# A nanobody against a sugar/maltose fermentation stimulation protein homolog

The nanobody covered a surface of the sugar/maltose fermentation stimulation protein homolog from Gammaproteobacteria that consisted mostly of beta strands. These presented many hydrophobic side chains, with polar and charged residues among them and in the adjoining loops. All structures and outcomes described here were computed, and none was confirmed by experiment.

Target sequence, possibly a single domain of the protein: MKYGQENSRVDILLQDSDRADCYIEVKSVTLLDEGNTGQGYFPDAKTTRGQKHLRELTEMVQSGHRAVLFFAVLHSGIEKVSAAHHIDAKYSQLLEQARQAGVEVICYKAAFSDNEMALTSALDFIQK

Starting nanobody: EVQLVESGGGLVQAGGSLRLSCVASGISFGFIFAAWYRQPPGNERDWVATILARLLFYADSVKGRFTVSRDNAKNTLYLQMNSLEPEDTATYYCWDYFGNIWGQGTLVTVSS

In silico complex, binder last:
Amino acid sequence: MKYGQENSRVDILLQDSDRADCYIEVKSVTLLDEGNTGQGYFPDAKTTRGQKHLRELTEMVQSGHRAVLFFAVLHSGIEKVSAAHHIDAKYSQLLEQARQAGVEVICYKAAFSDNEMALTSALDFIQK
Amino acid sequence: EVQLVESGGGLVQAGGSLRLSCVASGISFGFIFAAWYRQPPGNERDWVATILARLLFYADSVKGRFTVSRDNAKNTLYLQMNSLEPEDTATYYCWDYFGNIWGQGTLVTVSS
């Protein structure tokens, strides 16, 4: 794939003829910790597809490209995001490895009103 | 429903500058994840620039000459194009990821 936001398994692939590709994956975060502590988690279920995406992002960084994992946080009660080790330990391990390899993790809180969505503020990703 | 409307295209001489605007009406996504693309005559649509939160990405062919930015108060995405070359002639489109929507395009023609 030469370029395009419509690239199938990676949400966004940014290419140019010179190189320095950037691979971007977007995930929605909806799971708030049972204690209502402001702690959000991803994933909300075991996700072999999500695990595959993390390996792909890591491979891209190891090949000299940039890779970004963007969490769109869709629950108003979430104030920070972590990988849900208690739900998908493999995903959690792969995410830690991806971050250490240089995959950039960005979290933004979304707000909904009157069928509108707006991304309102940056949130921290917390490694547990 | 969301509409994206590009403006600011036109005819300009090589070496000149233009600023394109993309205004979102309806549901606002704030252009947190948005991009500019261009389609040269007779060619496929090429990626130009992306803004993702605070991160900026540019195609190598436009680095140093083009700047993407946004103004959330005006619900507008911008593309500042400097040092234009005839090869920049294209219809320019904005795209918003969260809306999964494209604008209609604005034509930029750069004469030698």

Numbering runs sequentially along each chain and follows no antibody scheme. Each step edited the running best, initially the starting nanobody, and was compared with it.

## Step 1: A53V

The edit A53V, in CDR2, was predicted to weaken binding and was dropped. The binder's Ala53 had rested against target Tyr108, whereas the valine variant could not be placed reliably. A branched side chain may have been too bulky beside that ring.

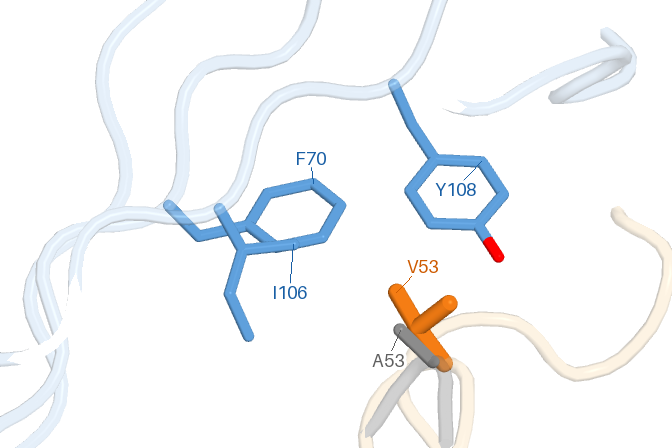
A53V laid onto the earlier pose, with the old side chain gray, the new one orange, and target Phe70, Ile106 and Tyr108 blue. The close-ups each come from a single predicted structure, whose polar contacts are dashed; some don't hold up in repeat predictions, and the text doesn't count them.

## Step 2: T50S and L52Q

Together, T50S and L52Q scored below the running best. In CDR2, Thr50 had touched target Leu14, and Leu52 had lain against target Ile24 and Phe70. The variant had no dependable pose. Both edits reduced hydrophobic character over a nonpolar patch, a plausible cost that could not be assigned to either alone.

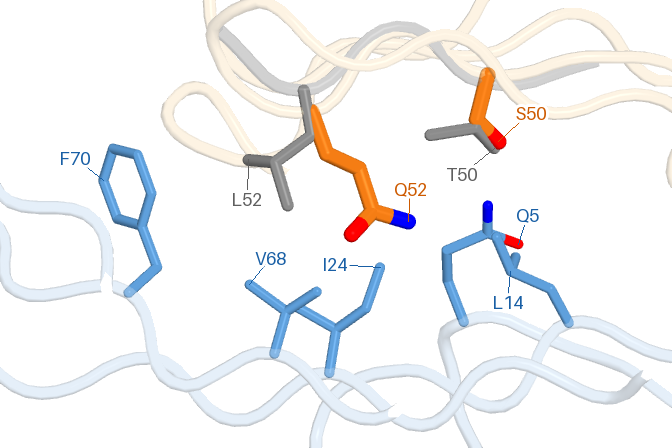
L52Q and T50S laid onto the earlier pose, near target Leu14, Ile24, Val68 and Phe70.

## Step 3: F29V and W95A

With F29V and W95A, the modelled interface deteriorated. Phe29 in CDR1 had contacted target Met117, and Trp95 in CDR3 had covered target Ile12. Removing both aromatic side chains probably sacrificed packing, although the resulting arrangement was too uncertain to show this.

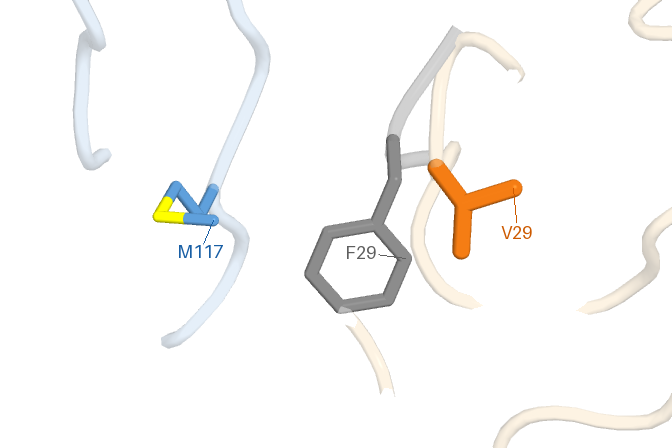
F29V superimposed on the earlier pose beside target Met117.

## Step 4: S28R and L52A

The pair S28R and L52A was predicted to destabilize the complex. Ser28 in CDR1 had only grazed target Glu116, Met117 and Ala118, while the binder's Leu52 had met target Ile24 and Phe70. No trustworthy pose emerged. Alanine may have left a hydrophobic gap, but the long, charged arginine could also have contributed.

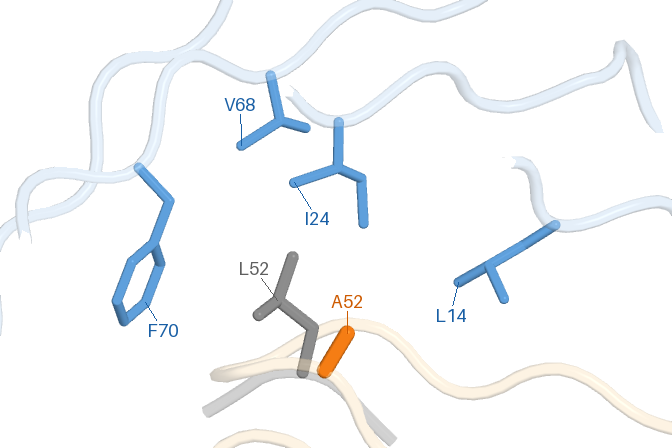
L52A with target Leu14, Ile24, Val68 and Phe70.

## Step 5: W95L

On its own, W95L scored below the running best. The contact between the binder's Trp95 and target Ile12 gave way to an uncertain placement of the nanobody. Since leucine is also nonpolar, the result suggested that the size or flat shape of tryptophan mattered here.

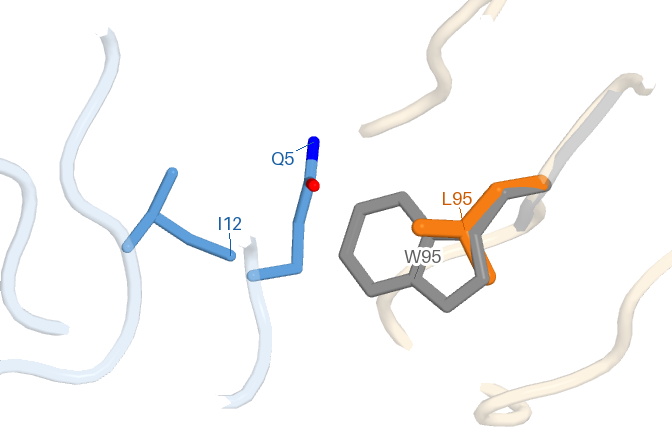
W95L laid onto the earlier pose, with target Gln5 and Ile12.

## Step 6: L55R and F57L

Combining L55R and F57L in CDR2 was predicted to weaken binding, so the starting nanobody remained the running best. Its Leu55 had leaned on target Ile106, and its Phe57 on target Leu14, Cys22 and Arg66. The variant's contacts could not be established. Either a charge at a hydrophobic contact or the loss of the ring could have been responsible.

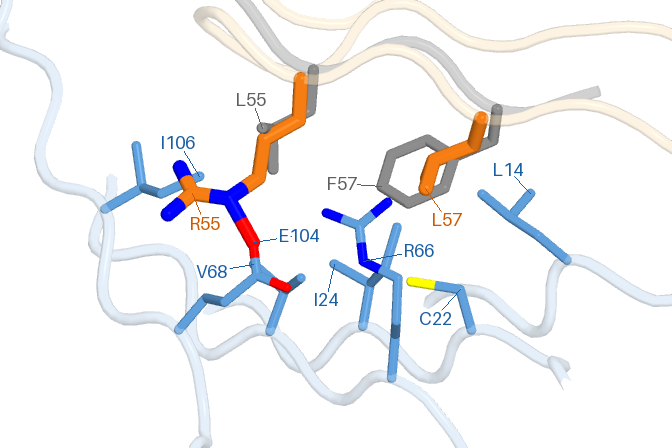
F57L and L55R among target Leu14, Cys22, Arg66, Glu104 and Ile106.

## Step 7: F33I

The modelled interface improved with F33I, and this CDR1 edit was carried forward. Phe33 had contacted target Ile12, Ile24 and Val26; Ile33 kept target Val26 and reached target Phe70. The binder's Ser28 also gained a backbone-to-backbone hydrogen bond with target Met117. The smaller, still hydrophobic side chain may have let the loop settle against that strand.

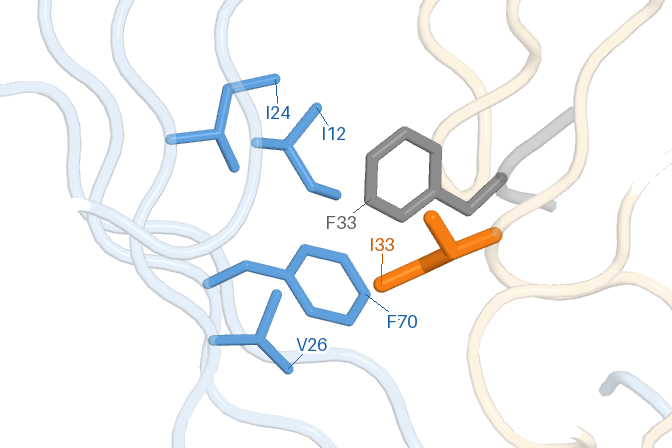
F33I with target Ile12, Ile24, Val26 and Phe70.

## Step 8: R54G

The edit R54G scored about level with the running best and was not kept. Arg54 in CDR2 had only brushed target Tyr108 and Ala122, and glycine made no consistent contact, while the binder's Ile32 picked up target Met117. The arginine side chain therefore seemed to contribute little.

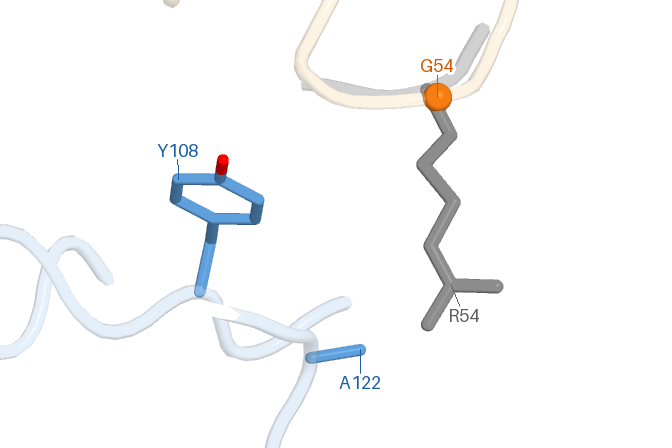
R54G near target Tyr108 and Ala122.

## Step 9: F29S, L55F and Y58R

Applied together, F29S, L55F and Y58R were predicted to destabilize the complex severely and were discarded. The binder's Phe29 and Leu55 had contacted target Met117 and Ile106 respectively, and the backbone of its Tyr58 had hydrogen bonded to target Arg19. With no reliable structure for the variant, the damage could not be traced to a particular edit.

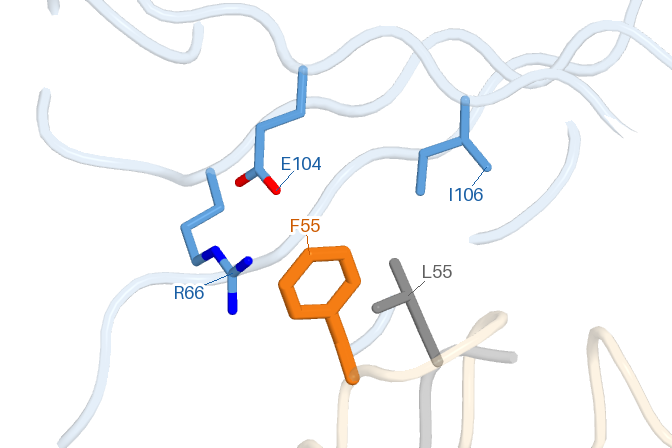
L55F beside target Arg66, Glu104 and Ile106.

## Step 10: T50Y

The CDR2 edit T50Y was predicted to strengthen binding and entered the running best. Threonine had touched only target Leu14, whereas tyrosine spanned target Ile12 and Leu14. The pose shifted: the binder's Ile32 gained target Ala110 and Met117, and framework Trp47 formed a hydrogen bond to the backbone of target Gln15. The broad ring probably covered this nonpolar strand more fully, though the repositioning may also have helped.

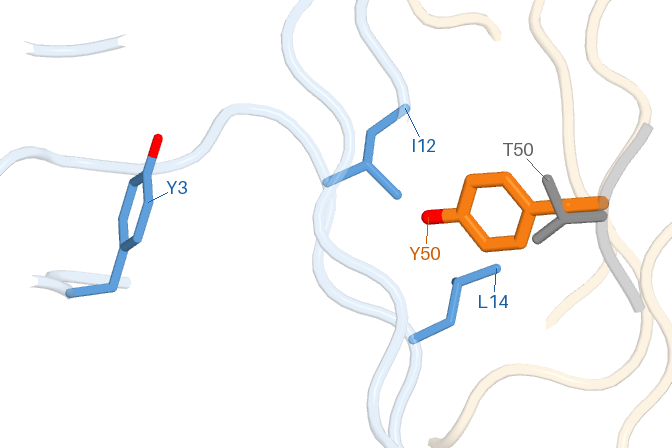
T50Y with target Tyr3, Ile12 and Leu14.

## Step 11: R54E and A59V

The variant with R54E and A59V scored above the running best and replaced it. Arg54 in CDR2 had by now settled against target Tyr108, which glutamate scarcely reached. Val59 turned a marginal contact with target Asp16 into steady packing. In the framework, Trp47 gained packing with target Gln15, and Asp60 stopped pressing on target Asp16. Easing that meeting of negative charges may have helped, but neither edit was tested separately.

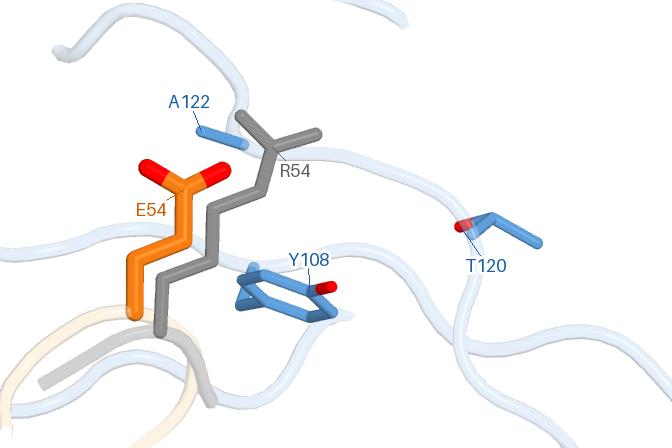
R54E with target Tyr108, Thr120 and Ala122.

## Step 12: F29S and I32A

In CDR1, F29S and I32A were predicted to stabilize the complex, and both were retained. Phe29 had lain on target Met117; Ser29 instead contacted target Leu119 and formed a backbone-to-backbone hydrogen bond with it. Ala32 kept target Leu119 but gave up target Phe70. The binder's Ile27 gained packing with target Met117 and its Ser28 a hydrogen bond to that residue's backbone, while its Tyr97 lost target Ile12.

Smaller side chains plausibly let the loop draw alongside the target strand. F29S had also been part of the large loss in step 9, so its value could not be judged apart from the residues accompanying it.

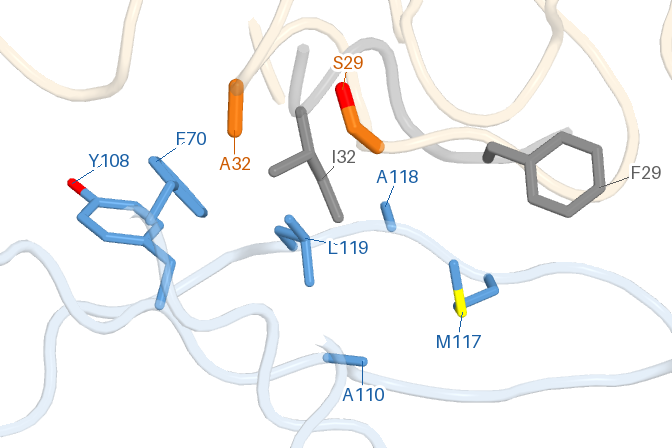
I32A and F29S with target Phe70, Ala110, Met117 and Leu119.

## Step 13: F57D

The modelled interface deteriorated sharply with F57D, which was rejected. Aspartate formed a salt bridge with target Arg19, but the ring's packing against target Leu14, Cys22 and Arg66 disappeared, and framework Asp60 no longer rested on target Arg19. The new ion pair apparently could not repay the loss of aromatic packing in CDR2.

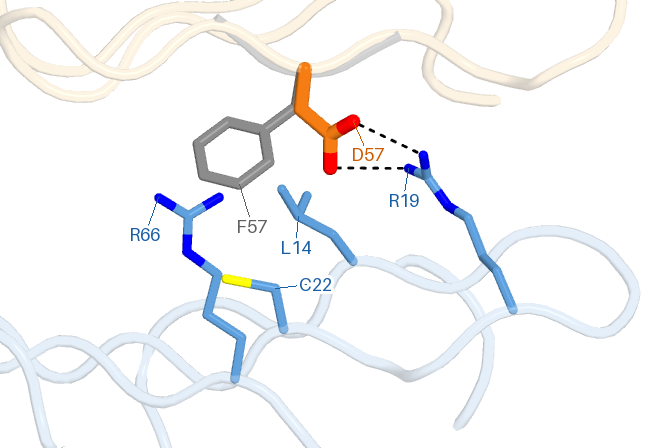
F57D among target Leu14, Arg19, Cys22 and Arg66.

## Step 14: Y50H, L52I and F98W

The combination of Y50H, L52I and F98W scored far below the running best. In CDR2, His50 kept target Leu14 but lost target Ile12, and Ile52 kept target Ile24 and Phe70 but lost target Val68. In CDR3, Trp98 added target Leu74 and Leu119 to the existing contacts with target Ala72 and Met117. Other packing appeared too, but the binder's Ser28 lost a hydrogen bond to the backbone of target Met117. Thinner coverage by CDR2 may have outweighed the gains, or the larger tryptophan may have disturbed CDR1.

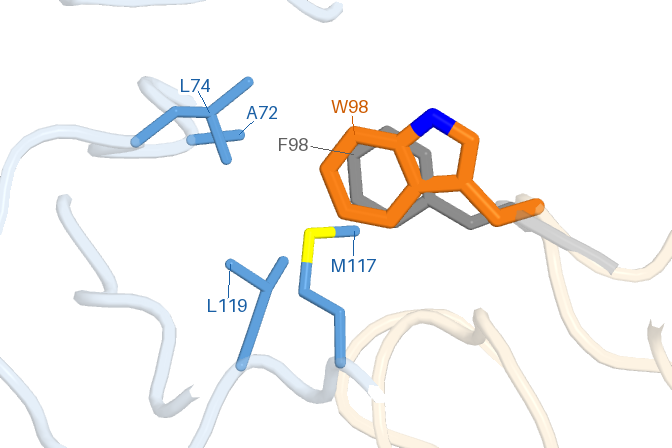
F98W with target Ala72, Leu74, Met117 and Leu119.

## Step 15: S28T, Y58D and G99A

Together, S28T, Y58D and G99A were predicted to strengthen binding and were carried forward. Thr28 in CDR1 preserved serine's hydrogen bonds to target Met117. In CDR2, Tyr58 had no longer held a steady contact, whereas the backbone of Asp58 hydrogen bonded to target Arg19. Position 99 in CDR3 made no lasting contact before or after. An acidic residue near the arginine could have been favorable, although the individual contributions remained unresolved.

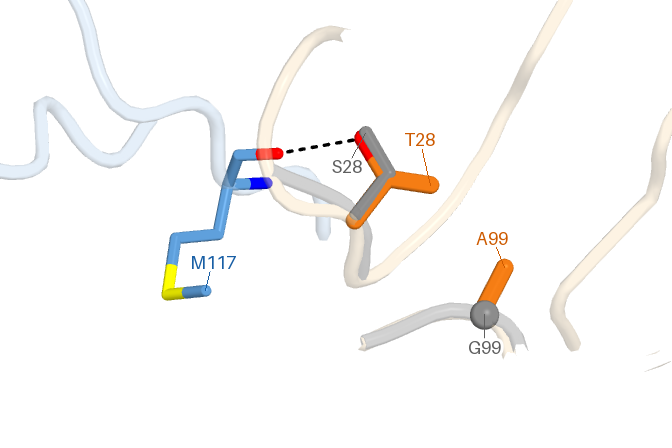
S28T and G99A shown with target Met117.

## Step 16: L52R

The single edit L52R was predicted to weaken binding greatly and was dropped. The binder's Leu52 had nestled among target Ile24, Val68 and Phe70, and with arginine no convincing pose remained. Burying a long, charged side chain in that hydrophobic cluster was probably too costly.

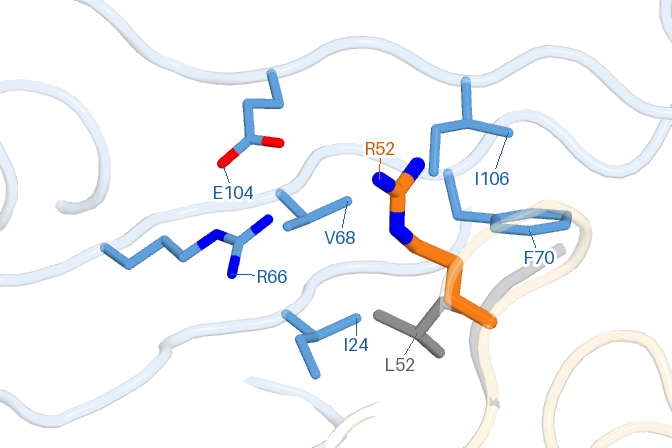
L52R laid onto the earlier pose, with target Ile24, Arg66, Val68 and Phe70.

## Step 17: S29Y and V59Y

With S29Y and V59Y, the modelled interface deteriorated, and neither edit was kept. The binder's Tyr59 contacted target Asp16 as valine had, but its Tyr29 exchanged serine's backbone bond and packing at target Leu119 for packing on target Met117. The pose moved, giving the binder's Thr28 and Gly30 backbone bonds to target Asn115 and Met117 respectively. Meanwhile, its Gly26 lost a backbone bond to target Met117, and its Ile27 left target Glu116 and Met117. This suggested that CDR1 had slipped into a less favorable alignment along the strand.

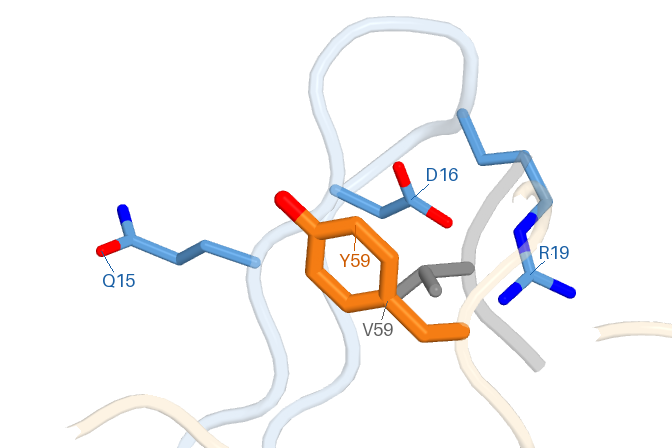
V59Y near target Gln15, Asp16 and Arg19.

## Step 18: L55Y

The CDR2 edit L55Y scored below the running best and was set aside. Both leucine and tyrosine lay against target Ile106, so the contacts did not explain the difference.

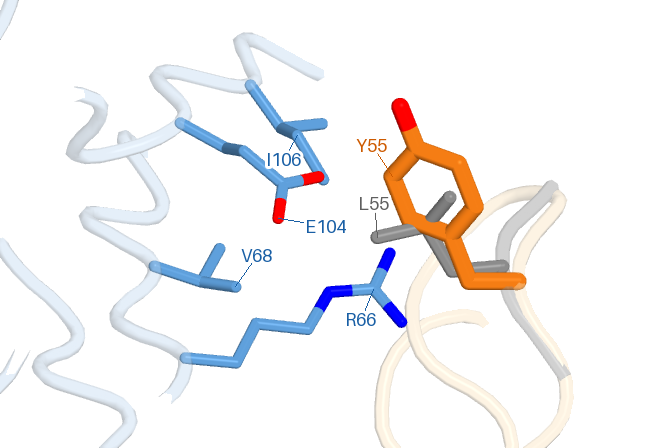
L55Y with target Arg66, Val68, Glu104 and Ile106.

## Step 19: T28S, A32I and V59A

The edits T28S, A32I and V59A, each restoring a starting residue, were predicted to destabilize the complex substantially and were not adopted. The binder's Ser28 lacked the hydrogen bonds to target Met117, its Ile32 traded target Leu119 for target Phe70, Ala110 and Thr120, and its Ala59 only skimmed target Asp16 and Arg19. As the pose shifted, the binder's Gly26 and Ile27 lost their hold on the strand, and its Asp60 again pressed on target Asp16.

Serine had supported the same hydrogen bonds earlier, so bulk at position 32 was a plausible cause of the displacement, though it was not isolated.

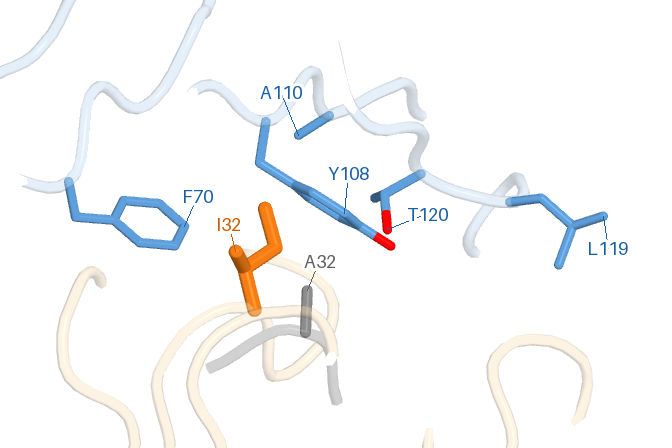
A32I with target Phe70, Tyr108, Ala110, Leu119 and Thr120.

## The final design

The overall best was the design from step 15. It carried S28T, F29S, I32A, F33I, T50Y, R54E, Y58D, A59V and G99A, scored far above the starting nanobody, and had a confidently predicted interface.

Final sequence: EVQLVESGGGLVQAGGSLRLSCVASGITSGFAIAAWYRQPPGNERDWVAYILAELLFDVDSVKGRFTVSRDNAKNTLYLQMNSLEPEDTATYYCWDYFANIWGQGTLVTVSS

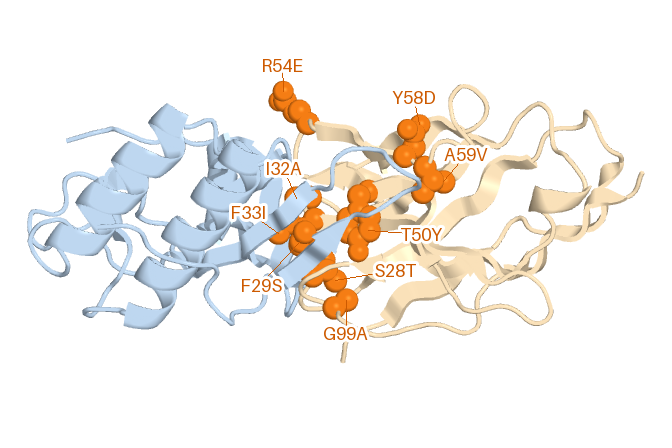
The whole final complex, with the target pale blue, the binder pale orange and side chains that differ from the start as orange spheres.

## What the predictions favored

Over the target's hydrophobic strands, the predictions favored nonpolar side chains of well-matched size. The binder's Leu52 covered target Ile24, Val68 and Phe70, and every variant replacing it scored lower, although only arginine was tested alone. Single edits supported isoleucine over phenylalanine at binder position 33, alanine over valine at 53, and leucine over tyrosine at 55. Aromatic residues were favored at binder positions 50, 57 and 95, which between them covered target Ile12, Leu14, Cys22 and Arg66. The binder's Trp47, Tyr97 and Phe98 extended this coverage, but their importance was not tested individually.

Along target Met117 and Leu119, the predictions favored backbone pairing with CDR1, supplied by Gly26, Thr28 and Ser29. This arrangement went with small side chains at binder positions 29 and 32, introduced together. At the target loop bearing Asp16 and Arg19, the best design offered Asp58, Val59 and Asp60, the last forming a salt bridge with target Arg19 while still lying near the like charge of target Asp16. Binder position 54 appeared tolerant.

The changes to avoid, on these predictions, were a charge in place of the binder's Leu52 or Phe57, a smaller aliphatic residue in place of its Trp95, and extra bulk at positions 53 and 55. Once CDR1 had paired with the target strand, combinations that enlarged binder position 29 or 32 were also disfavored, even when they created new contacts elsewhere.